The target is a carrier domain-containing protein from Streptomyces, possibly just one domain of it: MEYLGATVEELRELPPHEFRKAVEALVAQEFRTALYMTEDEELPLDVGFFDLGLTSLRLSDIKQVLETRLQQEIDIAVLFRRPTVGQLIDYLSGE

The starting binder is an antibody Fv: VH: EVQLVQSGPELKKPGASVKVSCKASGYTFRFYALNWVRQAPGQGLEWMGWIKTRIGEPTYADDFKGRFVFSLDTSVSTAYLQISSLKAEDTAVYYCERGISDNNWGQGTLVTVSS VL: DIQVTQSPSSLSASVGDRVTITCITSTDVYVLLNWYQQKPGKVPKLLISGASNLQPGVPSRFSGSGSGTDFTLTISSLQPEDVATYYCLQSLDDPKTFGQGTKVEIK

Here is the predicted structure of the unmutated complex.
């Protein structure tokens, strides 16, 4: 929750474990929105994006929002090869 | 164990309607979209569309916009395919499938349309 | 709509032969191509997802390769139980589209 309002500068200053928590919060927000979920609903981290019913267009929109918030480029091919929320979080946080 | 159990075979006349059910068990129903796939006798597989089980919103391939309606009853984890104004060319096996890269298929429902 | 052209439409091979089946898509689908097996009288079964990811329980003689527009399913040593029709599916865009199928027989 507190990470959802952070600037990229604030995120860059976080220790690694806090940065991972921030990435988790940002990614979860975007996927819950796209899936019409509430904040309290369990977001399945191990179900494929396309198995959840997302389209490639909706996934591209999520990608663009995350790139803007994290000010880093996300390769679309990574999303297609590692197609779960858990894998995306690992990718964005585990450099 | 994940299971998709479909309703039994149907024999119908042209102009009638049919409703095929696909009851899901062994998983959280709202986490997976359900696809409908048609196979006419001796023919290949044809993707009809899918339904997002959390919100009940269907997407249809062009050939299936109109007489084909996907719906849900989430209280019993069941998806439905309704076909109205049946034609002889609707004779096929109809499958439900969980997800798109997730190996869980219903057993198929044969719908036969014959005068 | 993305067209998927599968070849050959049928083939006949001996037990132990290497078999290849190809799918070509009309536009780049990255790795979003699945392979299915349908044995006579049975429901379809997913063999390979994401062009190359072998599903649990599928024998290792099955492999998939390719990305972009050109994809191949390979059976390294054909077995009698592999008699089936094989389909590919592109899953990038709606409508999802199957190839027309390849019927594999033992001669």
């Amino acid at each position: 929750m507190e990470y959802l309002g952070a600037t990229v500068e604030e995120l860059r200053e976080l220790p690694p474990h806090e940065f991972r928590k921030a990435v988790e919060a940002l990614v979860a927000q975007e996927f819950r929105t796209a899936l019409y979920m509430t904040e309290d609903e369990e977001l399945p981290l191990d179900v494929g994006f396309f198995d959840l019913g997302l389209t490639s267009l909706r996934l591209s929109d999520i990608k663009q929002v995350l790139e803007t918030r994290l000010q880093q480029e996300i390769d679309i091919a990574v999303l297609f090869r590692r197609p779960t929320v858990g894998q995306l979080i690992d990718y964005l946080s585990g450099e | 164990e994940v299971q998709l159990v479909q309703s039994g075979p149907e024999l119908k006349k042209p102009g009638a309607s049919v409703k095929v059910s696909c009851k899901a068990s062994g998983y959280t129903f709202r986490f997976y979209a359900l696809n409908w796939v048609r196979q006419a006798p001796g023919q290949g597989l044809e993707w009809m569309g899918w339904i997002k089980t959390r919100i009940g919103e269907p997407t249809y391939a062009d050939d299936f916009k109109g007489r084909f309606v996907f719906s849900l009853d989430t209280s019993v984890s069941t998806a439905y395919l309704q076909i109205s104004s049946l034609k002889a060319e609707d004779t096929a096996v109809y499958y439900c499938e969980r997800g798109i890269s997730d190996n869980n298929w219903g057993q198929g429902t044969l719908v036969t349309v014959s005068s | 709509d993305i067209q998927v052209t599968q070849s050959p439409s049928s083939l006949s091979a001996s037990v132990g032969d290497r078999v290849t089946i190809t799918c070509i898509t009309s536009t780049d689908v990255y790795v979003l191509l699945n392979w299915y097996q349908q044995k006579p009288g049975k429901v379809p079964k997913l063999l390979i997802s994401g062009a190359s990811n072998l599903q649990p329980g599928v024998p290792s003689r099955f492999s998939g390769s390719g990305s972009g527009t050109d994809f191949t399913l390979t059976i390294s040593s054909l077995q009698p139980e592999d008699v089936a029709t094989y389909y590919c599916l592109q899953s990038l865009d709606d409508p999802k589209t199957f190839g027309q199928g390849t019927k594999v027989e033992i001669k």

Binder residues are marked HC (heavy chain) or LC (light chain) and numbered sequentially along each chain. Unmarked residues belong to the target. Nothing here is measured: both structures and outcomes are computed predictions.

The HC loops gather around target D51, with hydrogen bonds from the backbones of HC A33, HC I100 and HC S101, and reach out to a target loop carrying Y36, E41 and P44. The LC meets S56 and a hydrophobic, helical patch formed by F50, I76 and F80. Each mutant is built from, and compared with, the parent sequence, meaning the best design so far.

## HC A33N

HC A33N likely makes a much looser binder than the parent sequence. The alanine shares a backbone-to-backbone hydrogen bond with D51, but with asparagine the antibody cannot be placed reliably on the target. Since asparagine has the same backbone, the shape or polarity of its side chain is the probable obstacle.

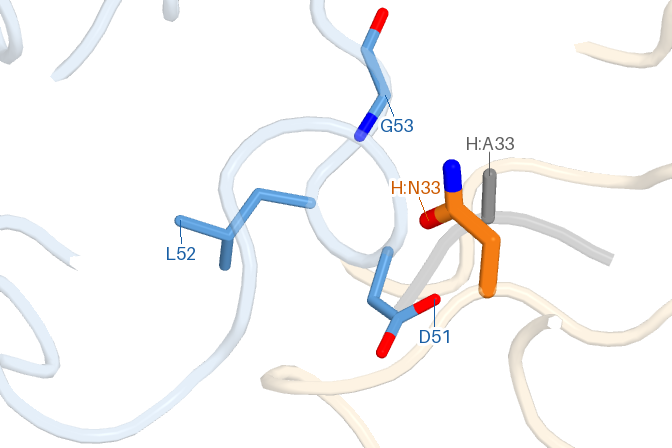
HC A33N beside D51, L52 and G53, with the old side chain gray, the new one orange and target residues blue. Only one of the repeated predictions is pictured each time, with dashes for its possible hydrogen bonds; the text counts only contacts that most of the models share.

## HC Y32L and HC S101A

With HC Y32L and HC S101A, the binder is expected to fall far behind the parent sequence. The tyrosine normally lies against V47 and D51 while the serine backbone bonds to D51, but this mutant has no convincing bound arrangement. Losing the ring, the serine hydroxyl or both could be responsible.

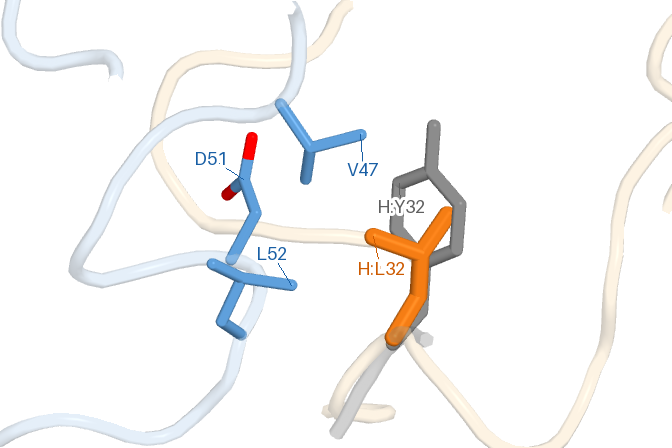
HC Y32L near target V47, D51 and L52.

## HC A33K and HC R54Y

This mutant combines HC A33K and HC R54Y, and predicted binding is severely impaired. HC R54 ordinarily forms a salt bridge with E41, touches M37 and bonds to the backbones of L35 and Y36. The mutant's position is uncertain. Tyrosine cannot replace that charge, and lysine may crowd D51, but the effects cannot be separated.

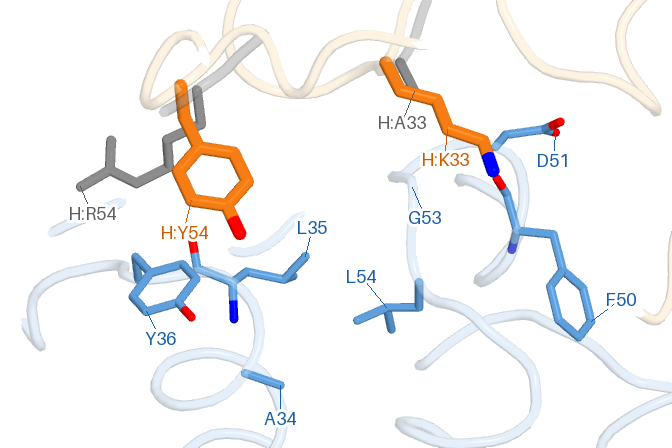
HC A33K and HC R54Y laid onto the parent pose, near target L35, Y36 and D51.

## HC A33L

The predicted outcome of HC A33L is a loss of binding. Leucine keeps the backbone bond and adds packing against D51. Elsewhere, however, HC R30 loses its salt bridge to E41, HC R54 leaves M37 and HC I55 leaves Y36. Accommodating leucine may shift the neighbouring loops.

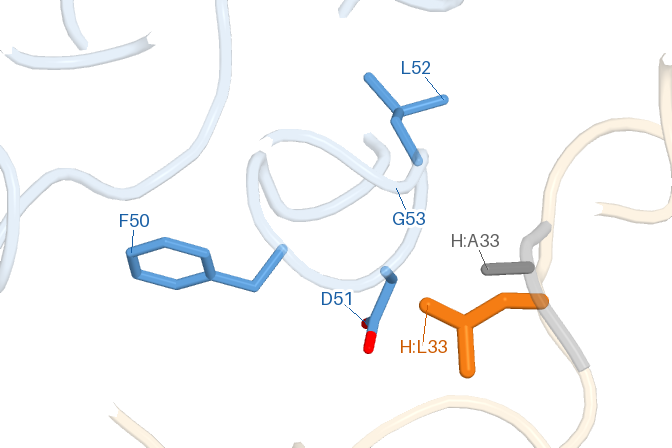
HC A33L among target F50, D51, L52 and G53.

## LC D93E

LC D93E likely leaves the binder neither tighter nor looser. Aspartate hydrogen-bonds to S56, whereas the longer glutamate only grazes it, which suggests that this bond contributes little. The parent sequence keeps its aspartate.

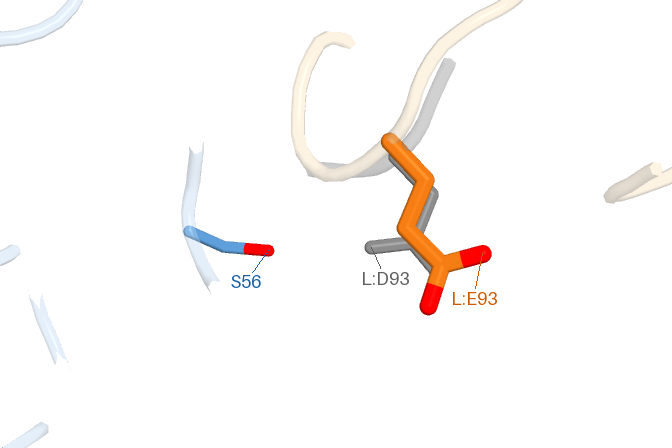
LC D93E beside target S56.

## LC L32Y

As long as it carries LC L32Y, the binder is expected to badly underperform the parent sequence. Leucine nestles against F50 and F80, and with tyrosine no dependable complex emerges. A larger ring with a polar tip probably fits poorly against those two phenylalanines.

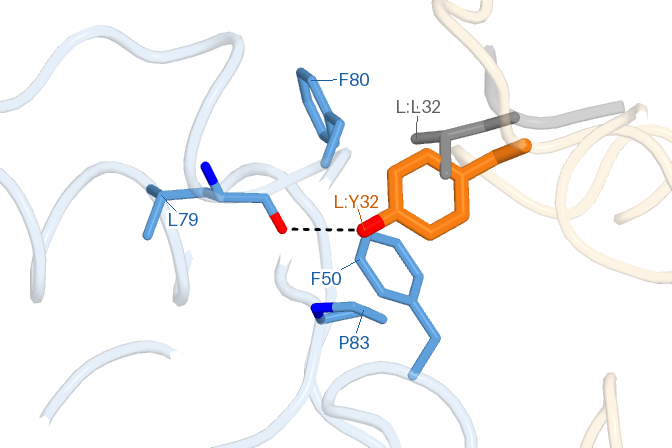
LC L32Y with target F50, L79, F80 and P83.

## HC Y32L and LC L32H

Here the mutations are HC Y32L and LC L32H, and a steep drop in predicted binding follows. They replace the ring against V47 and D51 and the leucine against F50 and F80, leaving the binding mode unresolved. Histidine may be too polar for its patch, though either change could explain the drop.

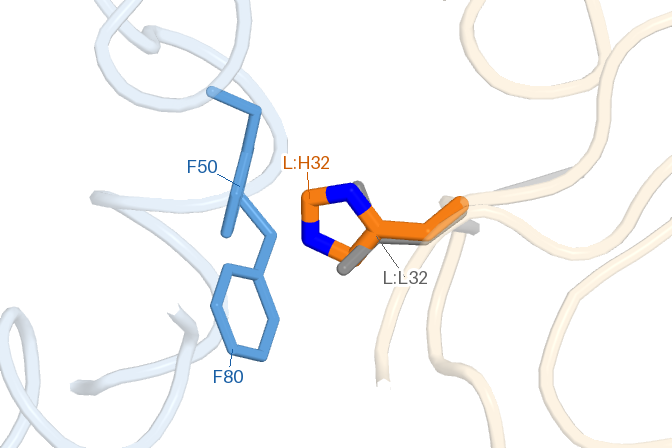
LC L32H laid onto the parent pose, beside target F50 and F80.

## LC L92I

LC L92I brings no real change in predicted binding and is not kept. Isoleucine gives up leucine's packing against S56 but preserves the backbone bond to it and the contact with F80. Either hydrophobic isomer seems adequate.

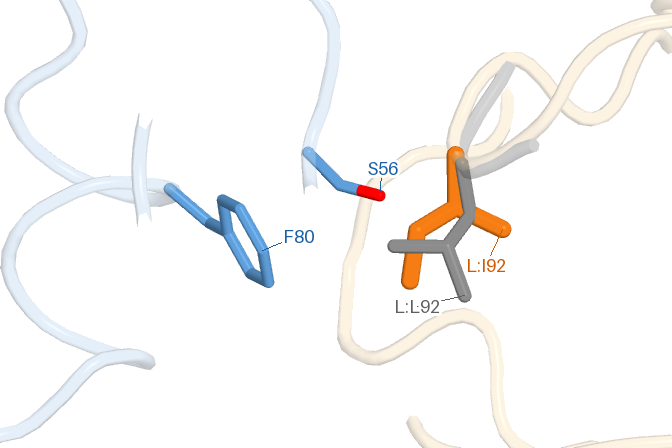
LC L92I with target S56 and F80.

## HC A33S

HC A33S likely binds about as tightly as the parent sequence. Serine retains the backbone bond to D51 and adds another hydrogen bond to that residue, as does HC S101. Meanwhile, HC R30 loses E41, HC I55 loses Y36 and HC I100 loses F50. The gains and losses may cancel, and serine is not adopted.

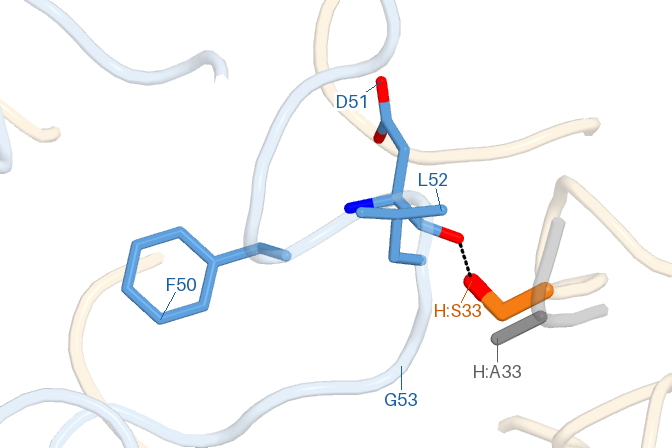
HC A33S near target F50, D51, L52 and G53.

## HC G99A and HC I100G

With HC G99A and HC I100G, the binder is predicted to trail far behind the parent sequence. HC G99 originally just brushes D51, while HC I100 touches F50 and bonds to D51 through its backbone. The mutant has no trustworthy placement. Moving a flexible glycine along the loop may alter its shape, besides removing hydrophobic surface.

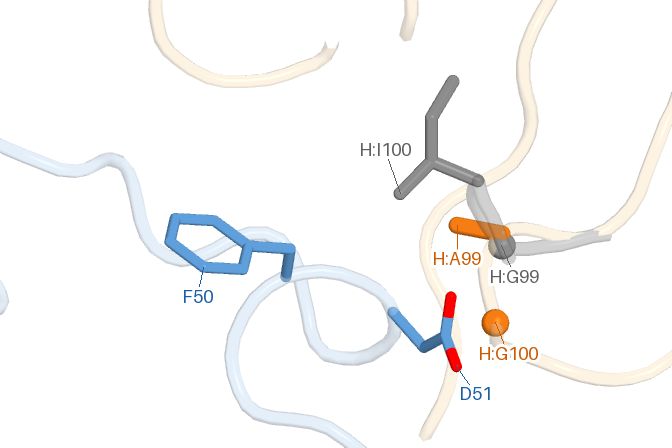
HC G99A and HC I100G laid onto the parent pose, near target F50 and D51.

## HC S101K and LC Y30L

The binder takes on HC S101K and LC Y30L, and modelled binding suffers greatly. The serine's backbone bonds to D51 and the tyrosine covers I76 and F80, but their replacements cannot be located with confidence. A lysine near acidic D51 sounds attractive, yet any such attraction appears insufficient in this pair.

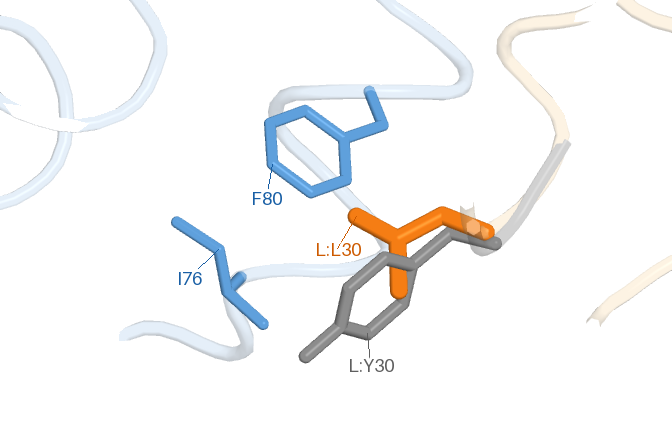
LC Y30L laid onto the parent pose, beside target I76 and F80.

## HC I100L

The computed outcome of HC I100L is essentially unchanged binding, so isoleucine stays. Leucine maintains the backbone bond to D51 but loses F50. HC W50 picks up contact with F50 and HC S101 gains a hydrogen bond to D51, which may compensate.

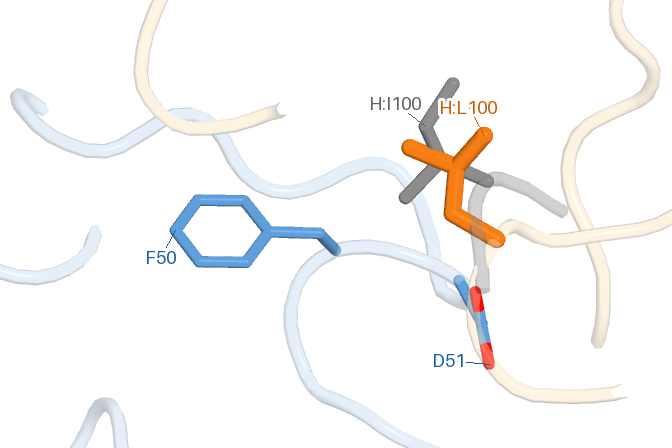
HC I100L with target F50 and D51.

## HC Y32F

HC Y32F likely makes the binder no tighter and no looser. Phenylalanine rests against V47 and D51 just as tyrosine does, suggesting that the hydroxyl is dispensable. The parent sequence is still the starting design.

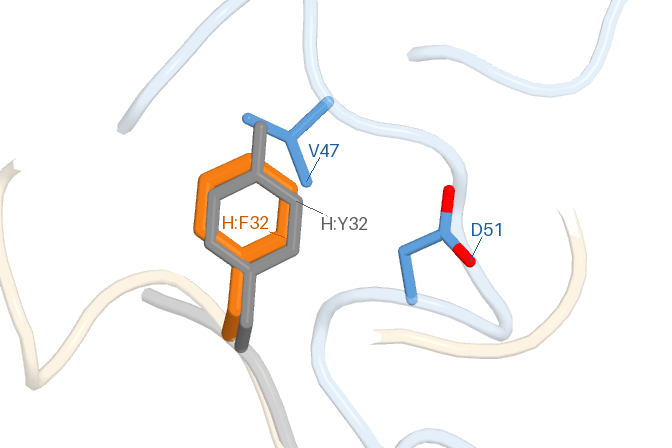
HC Y32F beside target V47 and D51.

## HC Y32K and HC I100R

A binder carrying HC Y32K and HC I100R is expected to fare far worse than the parent sequence. Side chains that contact V47, D51 and F50 become flexible and positively charged, and no credible complex results. Charge near D51 seems a poor substitute for packing, though neither mutation can be blamed alone.

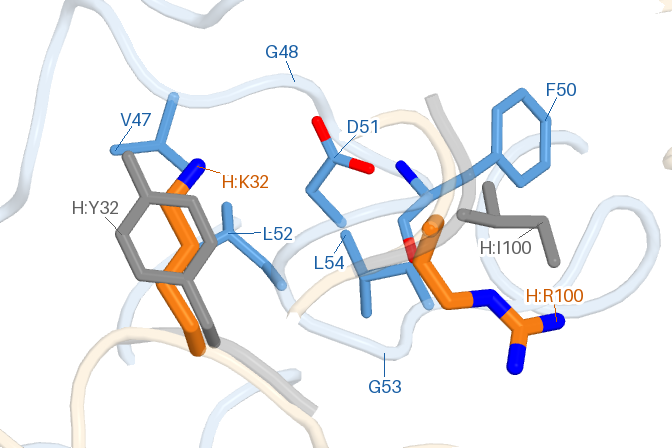
HC Y32K and HC I100R laid onto the parent pose, near target V47, F50 and D51.

## HC A33I

The mutation is HC A33I, and predicted binding improves. Isoleucine keeps alanine's backbone bond and adds packing against D51, although HC R30 loses its E41 salt bridge and HC K52 leaves G53. This mutant becomes the parent sequence.

Leucine also packs against D51, so that contact alone cannot explain the gain. Shape may matter: isoleucine branches right beside the backbone, whereas leucine and asparagine branch one carbon farther out.

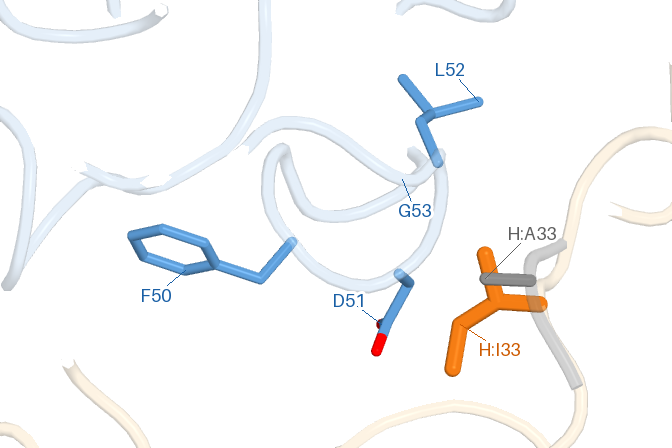
HC A33I among target F50, D51, L52 and G53.

## HC R30N and HC F31I

The predicted outcome of adding HC R30N and HC F31I is a gain in binding, and both join the parent sequence. HC R30 by now only skims E42, and asparagine makes no lasting target contact. HC I31 keeps phenylalanine's contact with P44 but not E42, and LC L92 loses its backbone bond to S56. These contacts do not explain the improvement, and either mutation could be behind it.

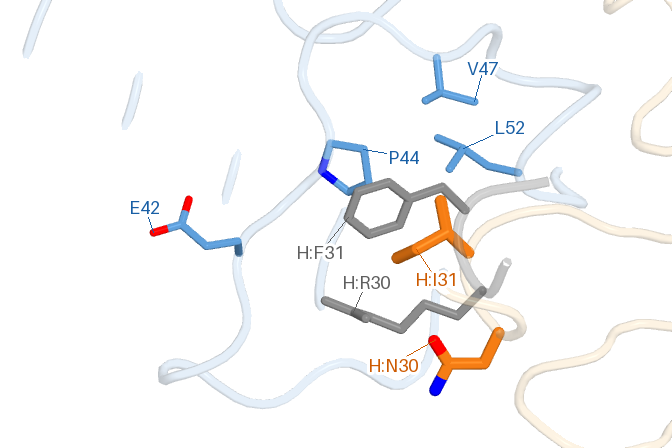
HC R30N and HC F31I near target E42, P44 and V47.

## HC I100G and LC V31T

HC I100G with LC V31T likely makes a far looser binder than the parent sequence, and neither is kept. Glycine retains the backbone bond to D51 but loses F50. Valine sits against F80 and R81, whereas threonine scarcely reaches F80. Thinner coverage of the two phenylalanines is a plausible cause, with each mutation's share unknown.

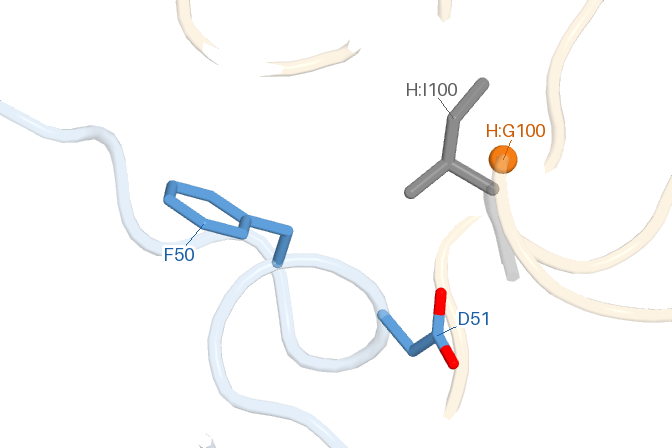
HC I100G beside target F50 and D51.

## What this target wants

The best design carries HC R30N, HC F31I and HC A33I. It has a confidently modelled interface and is predicted to bind far better than the starting antibody.

Its sequence is: VH: EVQLVQSGPELKKPGASVKVSCKASGYTFNIYILNWVRQAPGQGLEWMGWIKTRIGEPTYADDFKGRFVFSLDTSVSTAYLQISSLKAEDTAVYYCERGISDNNWGQGTLVTVSS VL: DIQVTQSPSSLSASVGDRVTITCITSTDVYVLLNWYQQKPGKVPKLLISGASNLQPGVPSRFSGSGSGTDFTLTISSLQPEDVATYYCLQSLDDPKTFGQGTKVEIK

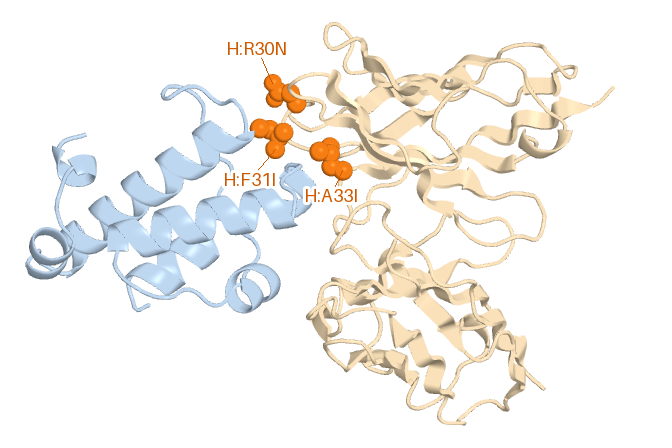
The final complex, with the target pale blue, the binder pale orange and the mutated side chains as orange spheres.

The predictions favor a binder that holds D51 through backbone hydrogen bonds from HC positions 33, 100 and 101, with hydrophobic packing around them. At HC 33, isoleucine does best, alanine and serine are workable, and leucine and especially asparagine are unfavorable. HC 32 suits either tyrosine or phenylalanine, and HC 100 either isoleucine or leucine. At the edge, HC N30 and HC I31 are favored as a pair, while HC R54 keeps the salt bridge to E41.

On the LC, the favored design covers F80 and its neighbours with LC Y30, LC V31, LC L32 and LC L92, and conservative swaps at LC 92 and LC 93 appear tolerated. The predictions argue against tyrosine at LC 32. On the evidence of paired mutations, they also discourage adding positive charges around D51 or stripping away the side chains that cover V47, F50 and F80.